Near the start of the target's chain sits a phenylalanine in a strand whose backbone is open to a partner. The starting binder held it in three ways: with its own backbone, with an acidic side chain and with a lysine laid against the ring. The target is an AbrB/MazE/SpoVT family DNA-binding domain-containing protein from Caldiarchaeum subterraneum, and the binder is a nanobody. Every structure and every verdict on binding here was computed; nothing was measured.

Target sequence: MKVFLRLESEIPPTLTKYGKIRLPPAVIPLLAGKGKTIEVTYAGDKHSLKLDRYGRATLPSSIAAQSRGKAKLVIEMRDGEVTLGFQ

Starting nanobody: QVQLVETGGGLVQAGGSLRLSCVASGGTSGLKVMGWFRQAPGKERDFVAGIALKEKIEYYQDSVKGRFTISRDNAKNTVYLQMNSLKPEDTAVYYCKASSSYNFIDPNSPGVWGRGTLVTVSS

Backbone model:
């Protein structure tokens, strides 16, 4: 069984300054299960992100830079794939 | 103690629509998620749709995404499932589930269940 969800949030200052995002507790069991990593696709490329105990992950600096000038962070699960983007 | 009452089930032809309602009562302040599961004859209870009540994040089984919409009442404690473009494969008893755990998509995770409402989709 595959589950669809879409999370939209404002770009947090920690993303632009430190490359950090925080996943809401509501989505962590679905995205990471019992593990401490999530697999995300950005612009067609796969990345493994490690979550800390607070549900935070650090994005690669090249990805974090793409958030500049954007309004929203978008995370979507569809067909078993998790994508990350900025709008 | 939380109690859930589902309504809105019935018989409908394929392509039709139904709207299910689930009213939660009792000690609801600790609930974090509410949603819908369904059980067809001879099958296990499967997740259909859910909503994280505070975060307002919606979850859908891929097979119903675009056809079903979960929503909640502005007064809270009530969730709805709008089911459009119904297919015979959607025939099942639909159960409301409420939980204080974000693992609620797993039918075996902790939570409270309603008694169910039957949806029959004829061809």
């Amino acid at each position: 069984m595959k589950v669809f969800l879409r999370l939209e949030s404002e770009i947090p200052p920690t993303l632009t300054k430190y490359g950090k995002i925080r996943l809401p507790p509501a989505v962590i069991p679905l995205l990471a299960g019992k593990g401490k990593t999530i697999e995300v696709t950005y612009a067609g490329d796969k990345h493994s992100l490690k979550l800390d105990r607070y549900g935070r992950a650090t994005l690669p600096s090249s990805i974090a830079a793409q958030s500049r000038g954007k309004a929203k962070l978008v995370i979507e699960m569809r067909d078993g794939e998790v994508t990350l983007g900025f709008q | 103690q939380v109690q859930l009452v589902e309504t809105g089930g019935g018989l409908v032809q394929a392509g039709g629509s139904l709207r299910l309602s689930c009213v939660a009562s009792g000690g609801t302040s600790g609930l974090k998620v509410m949603g819908w599961f369904r059980q067809a004859p001879g099958k296990e209870r499967d997740f259909v749709a859910g909503i994280a009540l505070k975060e307002k994040i919606e979850y859908y089984q891929d097979s119903v995404k675009g056809r079903f919409t979960i929503s909640r009442d502005n007064a809270k404690n009530t969730v709805y499932l709008q089911m459009n473009s119904l297919k015979p494969e959607d025939t099942a008893v639909y159960y409301c589930k409420a939980s204080s755990s974000y693992n609620f998509i797993d039918p075996n995770s902790p939570g409270v269940w309603g008694r169910g409402t039957l949806v029959t989709v004829s061809s």

Residues are numbered sequentially along each chain as shown, not by an antibody scheme. The phenylalanine is the target's Phe4. The site around it joins the strand from Val3 to Ser9 with a helix beginning near Pro25. In the starting design, binder Tyr60 paired with Phe4 backbone to backbone, and Asp62 did the same with Lys2. The second binding loop (CDR2) lay over the strand and the start of the helix, while the third (CDR3) reached the helix.

The first step made two mutations, Tyr59→Asn in CDR2 and Tyr102→Arg in CDR3. Tyr59 had packed on the target's Leu5 and Leu30, and its side chain hydrogen-bonded to the backbone of Ala26. Tyr102 had rested on Pro25, Ala26 and Pro29. The affinity of the Tyr59→Asn, Tyr102→Arg variant probably sinks far below that of the best design so far, so the start was kept. The model gave no reliable placement, so new contacts can't be read. A small amide and a charged chain probably suit these largely nonpolar neighbors less well than two aromatic rings, though the pair can't be separated.

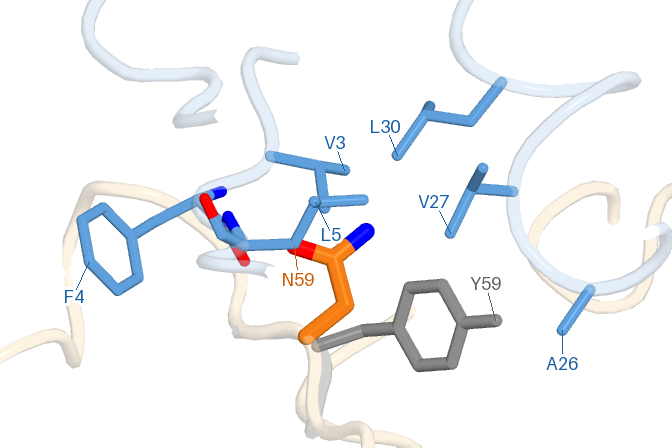
Tyr59→Asn, with the old side chain in gray, the new one in orange and target residues including Leu5, Ala26 and Leu30 in blue, the variant laid onto the earlier design's pose. Throughout, dashed lines are the polar contacts of just the one model drawn; the text goes by what most predictions agree on, which may be fewer bonds.

The next step paired Tyr102→Lys with Asn103→Tyr. Tyr102 touched Pro25, Ala26 and Pro29, and its neighbor Asn103 also leaned on Pro29. On this binder, the two mutations together are predicted to loosen the grip on the target greatly, and the start stayed in place. Again there was no dependable pose to inspect. Lysine's charge probably gains little from two prolines and an alanine, but the new tyrosine may share the blame.

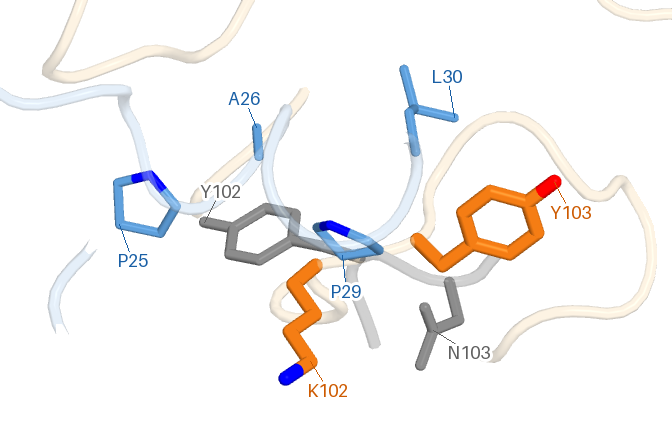
Tyr102→Lys and Asn103→Tyr, drawn with the target's Pro25, Ala26, Pro29 and Leu30.

Three mutations came next: Glu58→Ile, Tyr59→Leu and Ile105→Leu. Glu58, in CDR2, only brushed Phe4 and Leu5. Tyr59 had its contacts with Leu5, Leu30 and the Ala26 backbone, and Ile105, in CDR3, packed on Val3 and Leu30. With all three changes, the binder is expected to bind far less tightly, and the best design so far was unchanged. The model could not settle the variant on the site. All three new side chains are nonpolar, like much of their surroundings, so the contacts do not explain the drop.

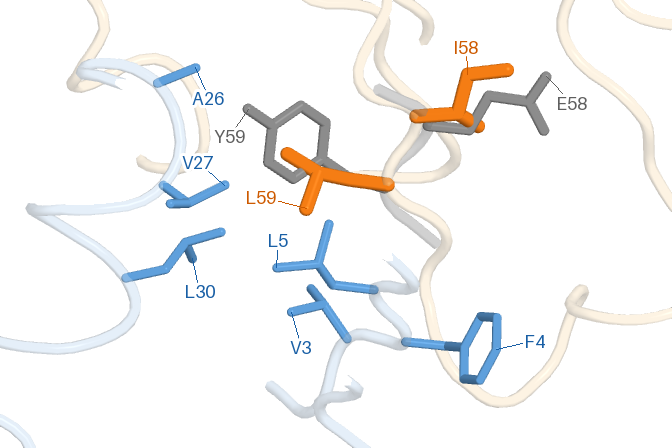
Glu58→Ile and Tyr59→Leu beside target residues including Phe4, Leu5, Ala26 and Leu30.

The following step made two mild mutations in CDR2, Ala52→Ser and Lys56→Arg. Ala52 made only a glancing contact with Ala26, and Lys56 had no lasting contact with the target. The double variant is predicted to bind the target far less tightly than the best design so far, so it was set aside. No trustworthy pose emerged. Arginine keeps lysine's positive charge and serine is nearly as small as alanine, so nothing in the contacts accounts for so large a fall.

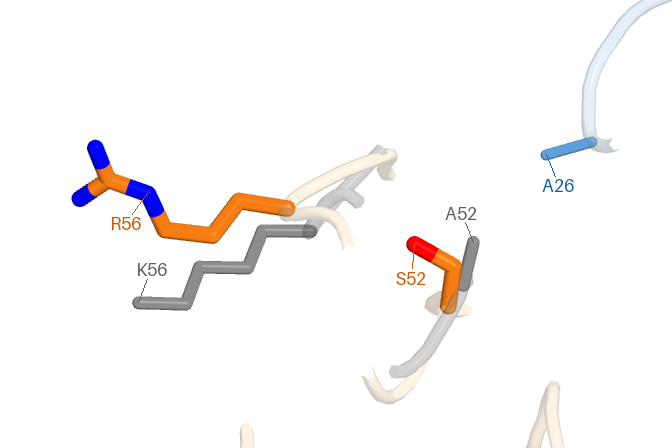
Ala52→Ser and Lys56→Arg near the target's Ala26, the variant laid onto the earlier design's pose.

Then came a single mutation, Glu55→Pro, in CDR2. Glu55 had packed on the target's Ala26. Placed in the best design so far, Glu55→Pro is predicted to shift binding strongly in the unfavorable direction, and Glu55 stayed. The new contacts could not be read with any assurance. Proline stiffens a chain, which may not have suited the loop in this design, but the contacts themselves don't show why.

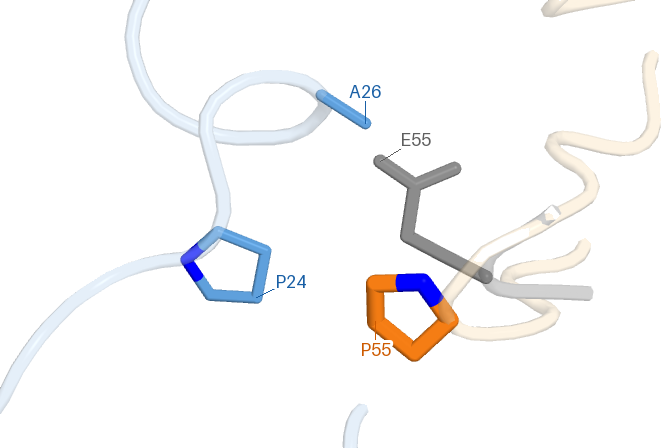
Glu55→Pro, drawn with the target's Pro24 and Ala26.

Tyr102→Thr was also tried alone. The tyrosine was the one spanning Pro25, Ala26 and Pro29. After Tyr102→Thr, the binder is predicted to hold on to the target much more loosely than the best design so far does, so the tyrosine was kept. The model found no firm placement. Threonine is smaller and has no ring, so in this design it probably covered too little of the helix.

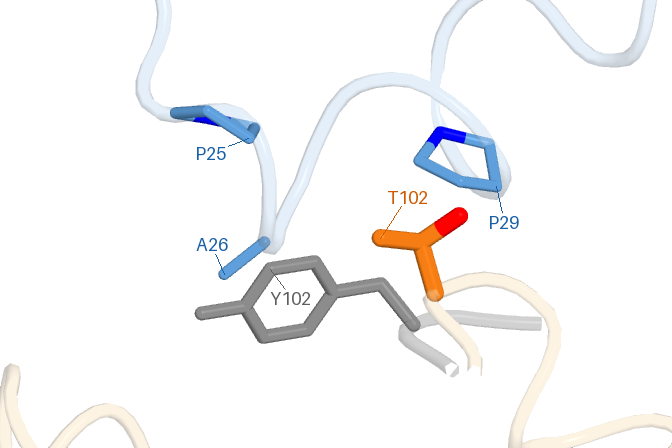
Tyr102→Thr against the target's Pro25, Ala26 and Pro29, the variant laid onto the earlier design's pose.

The next step returned to CDR2 with Ile57→Val and Tyr59→Thr. Ile57 sat against Leu7, Pro24 and Val27, where strand and helix come together, and Tyr59 kept the contacts already described. The affinity of the Ile57→Val, Tyr59→Thr variant probably falls far below that of the best design so far, and neither mutation was kept. Once more the pose was too uncertain to read. Both replacements are smaller, so they probably cover less nonpolar surface, but their effects can't be told apart.

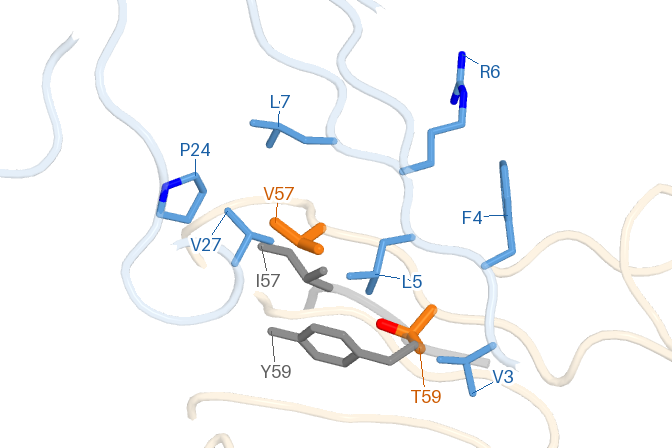
Ile57→Val and Tyr59→Thr among target residues including Leu5, Leu7, Pro24 and Val27.

Another triple followed: Glu58→Ile, Tyr59→Leu and Tyr102→Ile. Before it, Glu58 did little more than graze Phe4 and Leu5, Tyr59 held Leu5, Leu30 and the Ala26 backbone, and Tyr102 covered Pro25, Ala26 and Pro29. On this binder, the trio is predicted to bind the target more tightly, and it became the best design so far. Ile58 now packed on Arg6 and paired with it backbone to backbone. Leu59 packed on Val3 and Leu5, and Ile102 on Ala26. Lys56, itself unchanged, gained a backbone hydrogen bond with Glu8 and packed on it. Glu55 lost Ala26, Asp62 lost a side-chain hydrogen bond to the backbone of Asp79, and Ile105 lost Val3. The longer run of backbone pairing probably outweighed those losses, though no single mutation can take the credit.

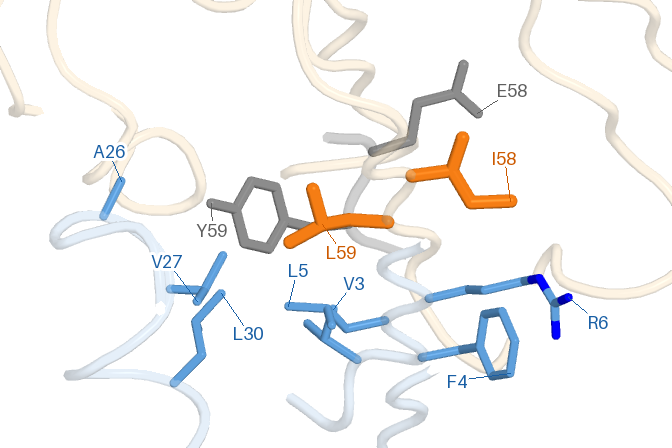
Glu58→Ile and Tyr59→Leu with target residues including Val3, Leu5, Arg6 and Ala26.

Working from that design, the next step combined Ile57→Val, Ile58→Arg and Ile102→Gln. Ile57 touched Leu7, Pro24 and Val27, Ile58 had its backbone bond and packing with Arg6, and Ile102 lay on Ala26. With these three mutations, the binder is expected to bind much less tightly, so the isoleucines stayed. Val57 kept Leu7 and Pro24 but lost Val27. The backbone at Arg58 now bonded with Glu8 instead of Arg6. Gln102 touched Pro25 and Ala26, and Phe104 gained Ala26. Putting an arginine where isoleucine had packed on the target's own Arg6 probably brought like charges together, but the three changes were not separated.

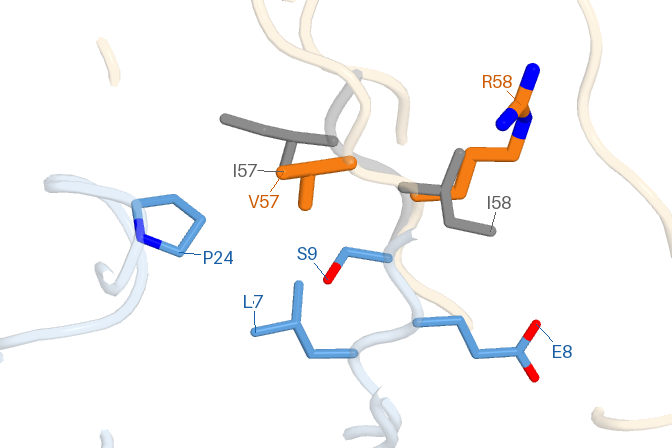
Ile57→Val and Ile58→Arg near the target's Leu7, Glu8, Ser9 and Pro24, the old binder laid onto the new pose.

Ala52→Ser was then combined with Leu59→Tyr. Ala52 no longer had a lasting contact with the target, while Leu59 packed on Val3 and Leu5. This double variant is predicted to bind the target far less tightly than the best design so far, which therefore stood. No usable pose came out of the model. With two changes at once and no contacts to compare, the cause stays open.

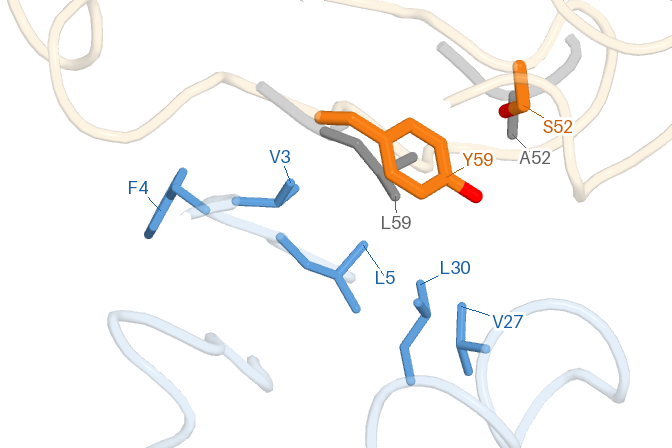
Ala52→Ser and Leu59→Tyr beside target residues including Val3, Leu5 and Leu30.

Leu59→Tyr was next made by itself, again replacing a leucine that packed on Val3 and Leu5. Placed in the best design so far, it is predicted to shift binding strongly and unfavorably, and Leu59 remained. The variant's contacts were again unreadable. Tyrosine is larger and more polar than leucine, and probably no longer fitted once the residues around it had changed. On its own, this mutation was enough for a large predicted loss.

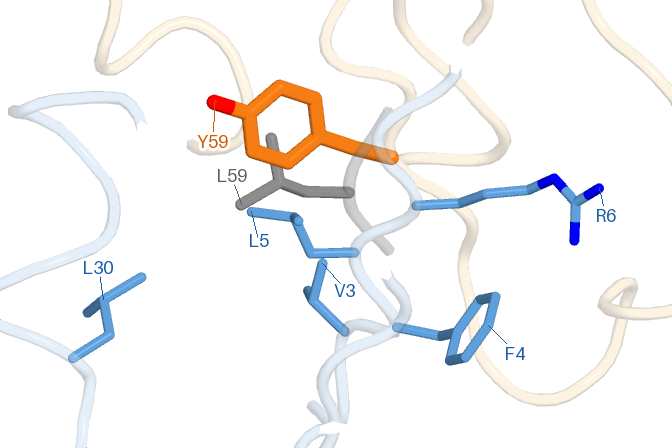
Leu59→Tyr with target residues including Val3, Leu5, Arg6 and Leu30.

Glu55→Pro now came up again, in the new background, where Glu55 had no steady partner on the target. After Glu55→Pro, the binder is predicted to hold on to the target more tightly than the best design so far does, and the proline was carried forward. Pro55 packed on Leu7, Ser9 and Pro24. A nonpolar side chain probably suits Leu7 and Pro24 better than a charged one. The same mutation had failed in the starting design, so its value depends on its surroundings.

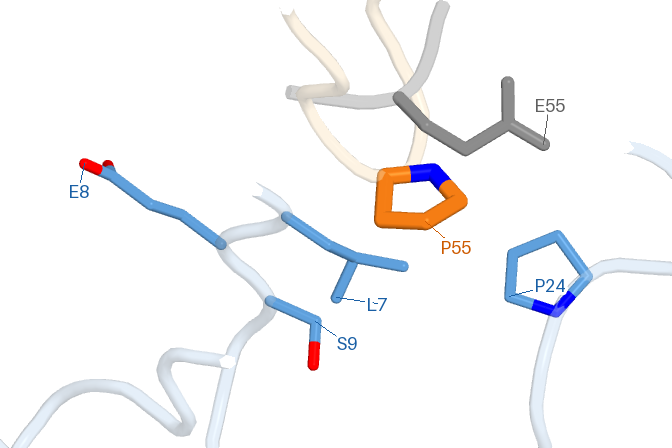
Glu55→Pro against the target's Leu7, Glu8, Ser9 and Pro24.

The next step joined Leu59→Ile with Ile102→Thr. Leu59 was then packing on Leu5, and Ile102 on Pro25 and Ala26. The affinity of the Leu59→Ile, Ile102→Thr variant probably rises above that of the best design so far, and both mutations were kept. Ile59 packed on Val3 as well as Leu5. Thr102 kept only Pro25, while Phe104 took up contact with Ala26. The wider nonpolar contact at 59 may have helped, but the two mutations were never tested apart.

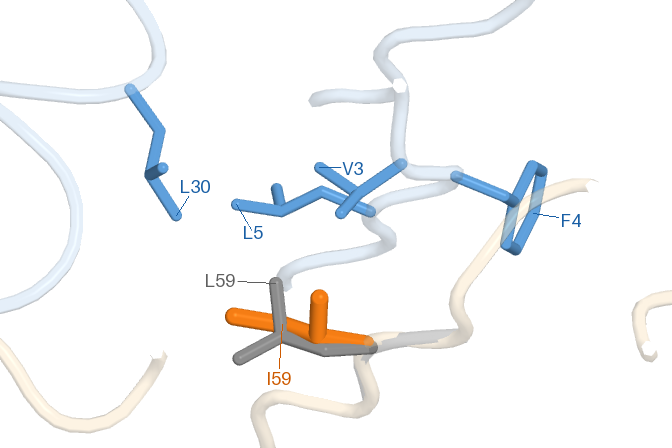
Leu59→Ile beside the target's Val3, Phe4, Leu5 and Leu30.

Position 55 changed again with Pro55→Asn, which replaced the proline resting on Leu7, Ser9 and Pro24. On this binder, Pro55→Asn is predicted to bind the target much more loosely, so Pro55 stayed. Asn55 had no steady contact. Lys56 packed on Glu8, but Thr102 lost Pro25. A polar amide is probably a poor match for Leu7 and Pro24.

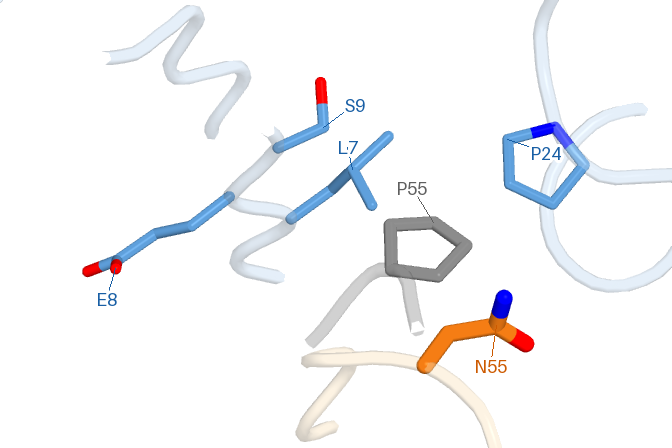
Pro55→Asn near the target's Leu7, Glu8, Ser9 and Pro24.

Lys56→Glu and Ile59→Pro followed as a pair. Lys56 bonded with Glu8 backbone to backbone, and Ile59 packed on Val3 and Leu5. With both mutations, the binder is expected to bind far less tightly, and neither was carried forward. Glu56 lost its steady contact, and Pro59 packed on Leu5 and Leu30. Ile57 gained Leu5 but lost Leu7, and Pro55 lost Leu7 and Ser9. Asp62 regained its side-chain bond to the backbone of Asp79, and Asn103 touched Pro29. A negative Glu56 probably sat badly near the target's negative Glu8, though Pro59 may matter just as much.

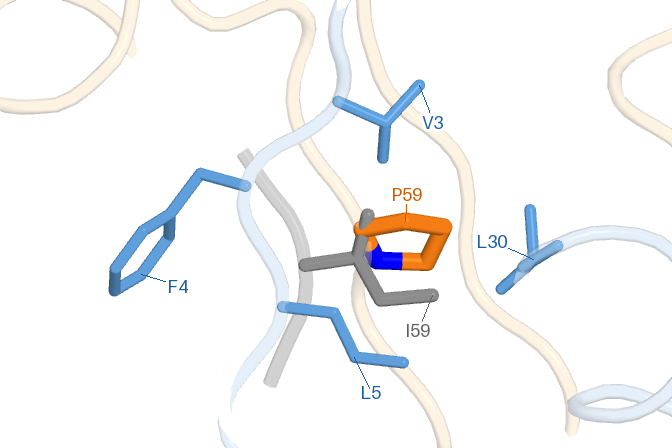
Ile59→Pro with the target's Val3, Phe4, Leu5 and Leu30.

Three mutations made up the next step: Ile58→Arg, Ile59→Thr and Phe104→Leu. Ile58 held its backbone bond with Arg6, Ile59 packed on Val3 and Leu5, and Phe104 covered Ala26. The triple variant is predicted to bind the target far less tightly than the best design so far, so all three original residues stayed. The model again offered no pose worth reading. Charge at 58 and polarity at 59 are both plausible causes beside this mostly nonpolar strand, but the set can't be untangled.

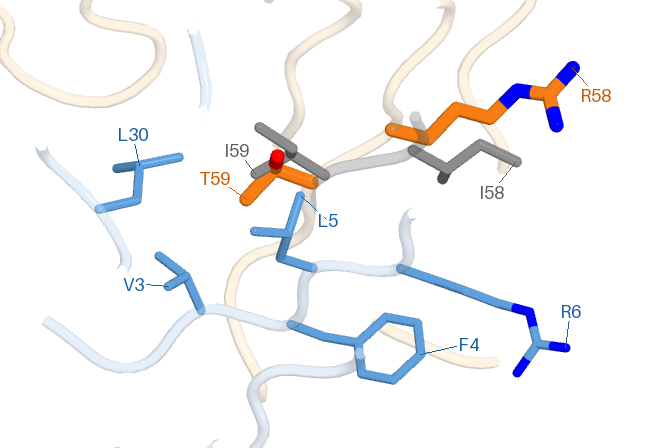
Ile58→Arg and Ile59→Thr among target residues including Val3, Leu5, Arg6 and Leu30.

The last step brought together Ile58→Thr, Thr102→Leu and Ile105→Leu. Ile58 paired with the backbone of Arg6, Thr102 touched Pro25, and Ile105 packed on Leu30. Placed in the best design so far, the three are predicted to shift binding unfavorably, by a plain rather than a large margin, and they were not kept. Thr58 kept the backbone bond and Leu105 kept Leu30, while Leu102 moved from Pro25 to Ala26. Ile57 gained Leu5 but lost Pro24 and Val27, and Asp62 lost Val3. That loss of nonpolar contact may explain the drop, though not which mutation caused it.

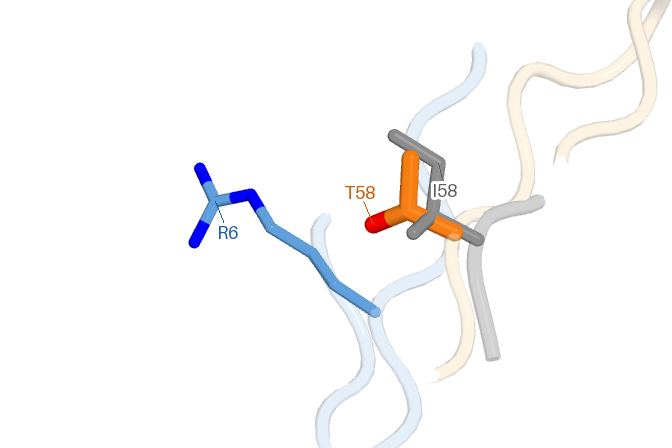
Ile58→Thr beside the target's Arg6.

The best design overall was therefore the one that gained Ile59 and Thr102. It differs from the start at four positions, with Pro55, Ile58, Ile59 and Thr102, and is predicted to bind far better than the start.

Final nanobody: QVQLVETGGGLVQAGGSLRLSCVASGGTSGLKVMGWFRQAPGKERDFVAGIALKPKIIIYQDSVKGRFTISRDNAKNTVYLQMNSLKPEDTAVYYCKASSSTNFIDPNSPGVWGRGTLVTVSS

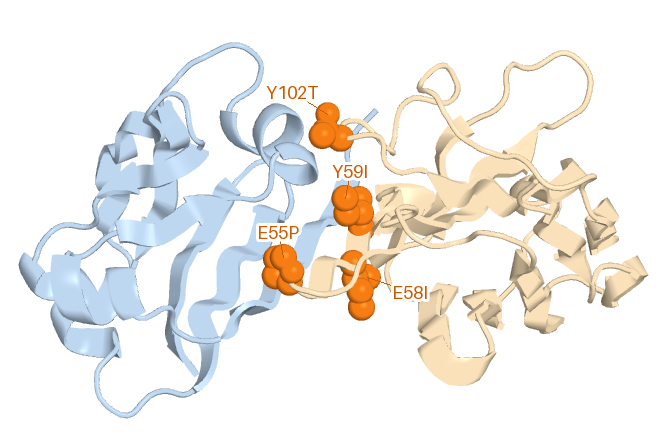
The whole final complex, with the target in pale blue, the binder in pale orange and the side chains that differ from the start as orange spheres.

What the predictions favor is a CDR2 that runs along the target's strand, pairing backbone to backbone, with nonpolar side chains where strand meets helix. Positions 56 and 58 supply the pairing, with Glu8 and Arg6. Lysine at 56 suits the acidic Glu8, and glutamate there fell in company with another change. At 58, isoleucine is favored. Arginine was in two failing sets and threonine in one, always alongside other mutations.

Position 55 favors proline against Leu7 and Pro24, but only in the reworked loop, and asparagine alone lost badly there. Position 57 favors isoleucine, since both sets containing valine fell. Position 59 favors a nonpolar chain against Val3 and Leu5, with isoleucine in the best design. Asparagine, threonine and proline all appeared in losing sets. Tyrosine served in the start but failed alone later.

CDR3 needs lighter contact with the helix. Threonine at 102 works in the final setting, though it failed in the start, and sets bringing lysine, arginine or glutamine there all fell. Phe104 on Ala26 and Ile105 on Leu30 are worth keeping, as the sets that put leucine at either place lost, though neither change was tested alone.

The framework's hold on the first few target residues, through Phe47, Tyr60, Gln61, Asp62 and Lys65, was never varied, so its importance is inferred from contacts alone. Asp62 sits near the target's Asp79 and Lys65 near its Arg78, so adding more charge of the same sign there looks unwise. Above all, these predictions favor judging a mutation in its setting, because proline at 55 and threonine at 102 each failed in one background and belonged to an improvement in another.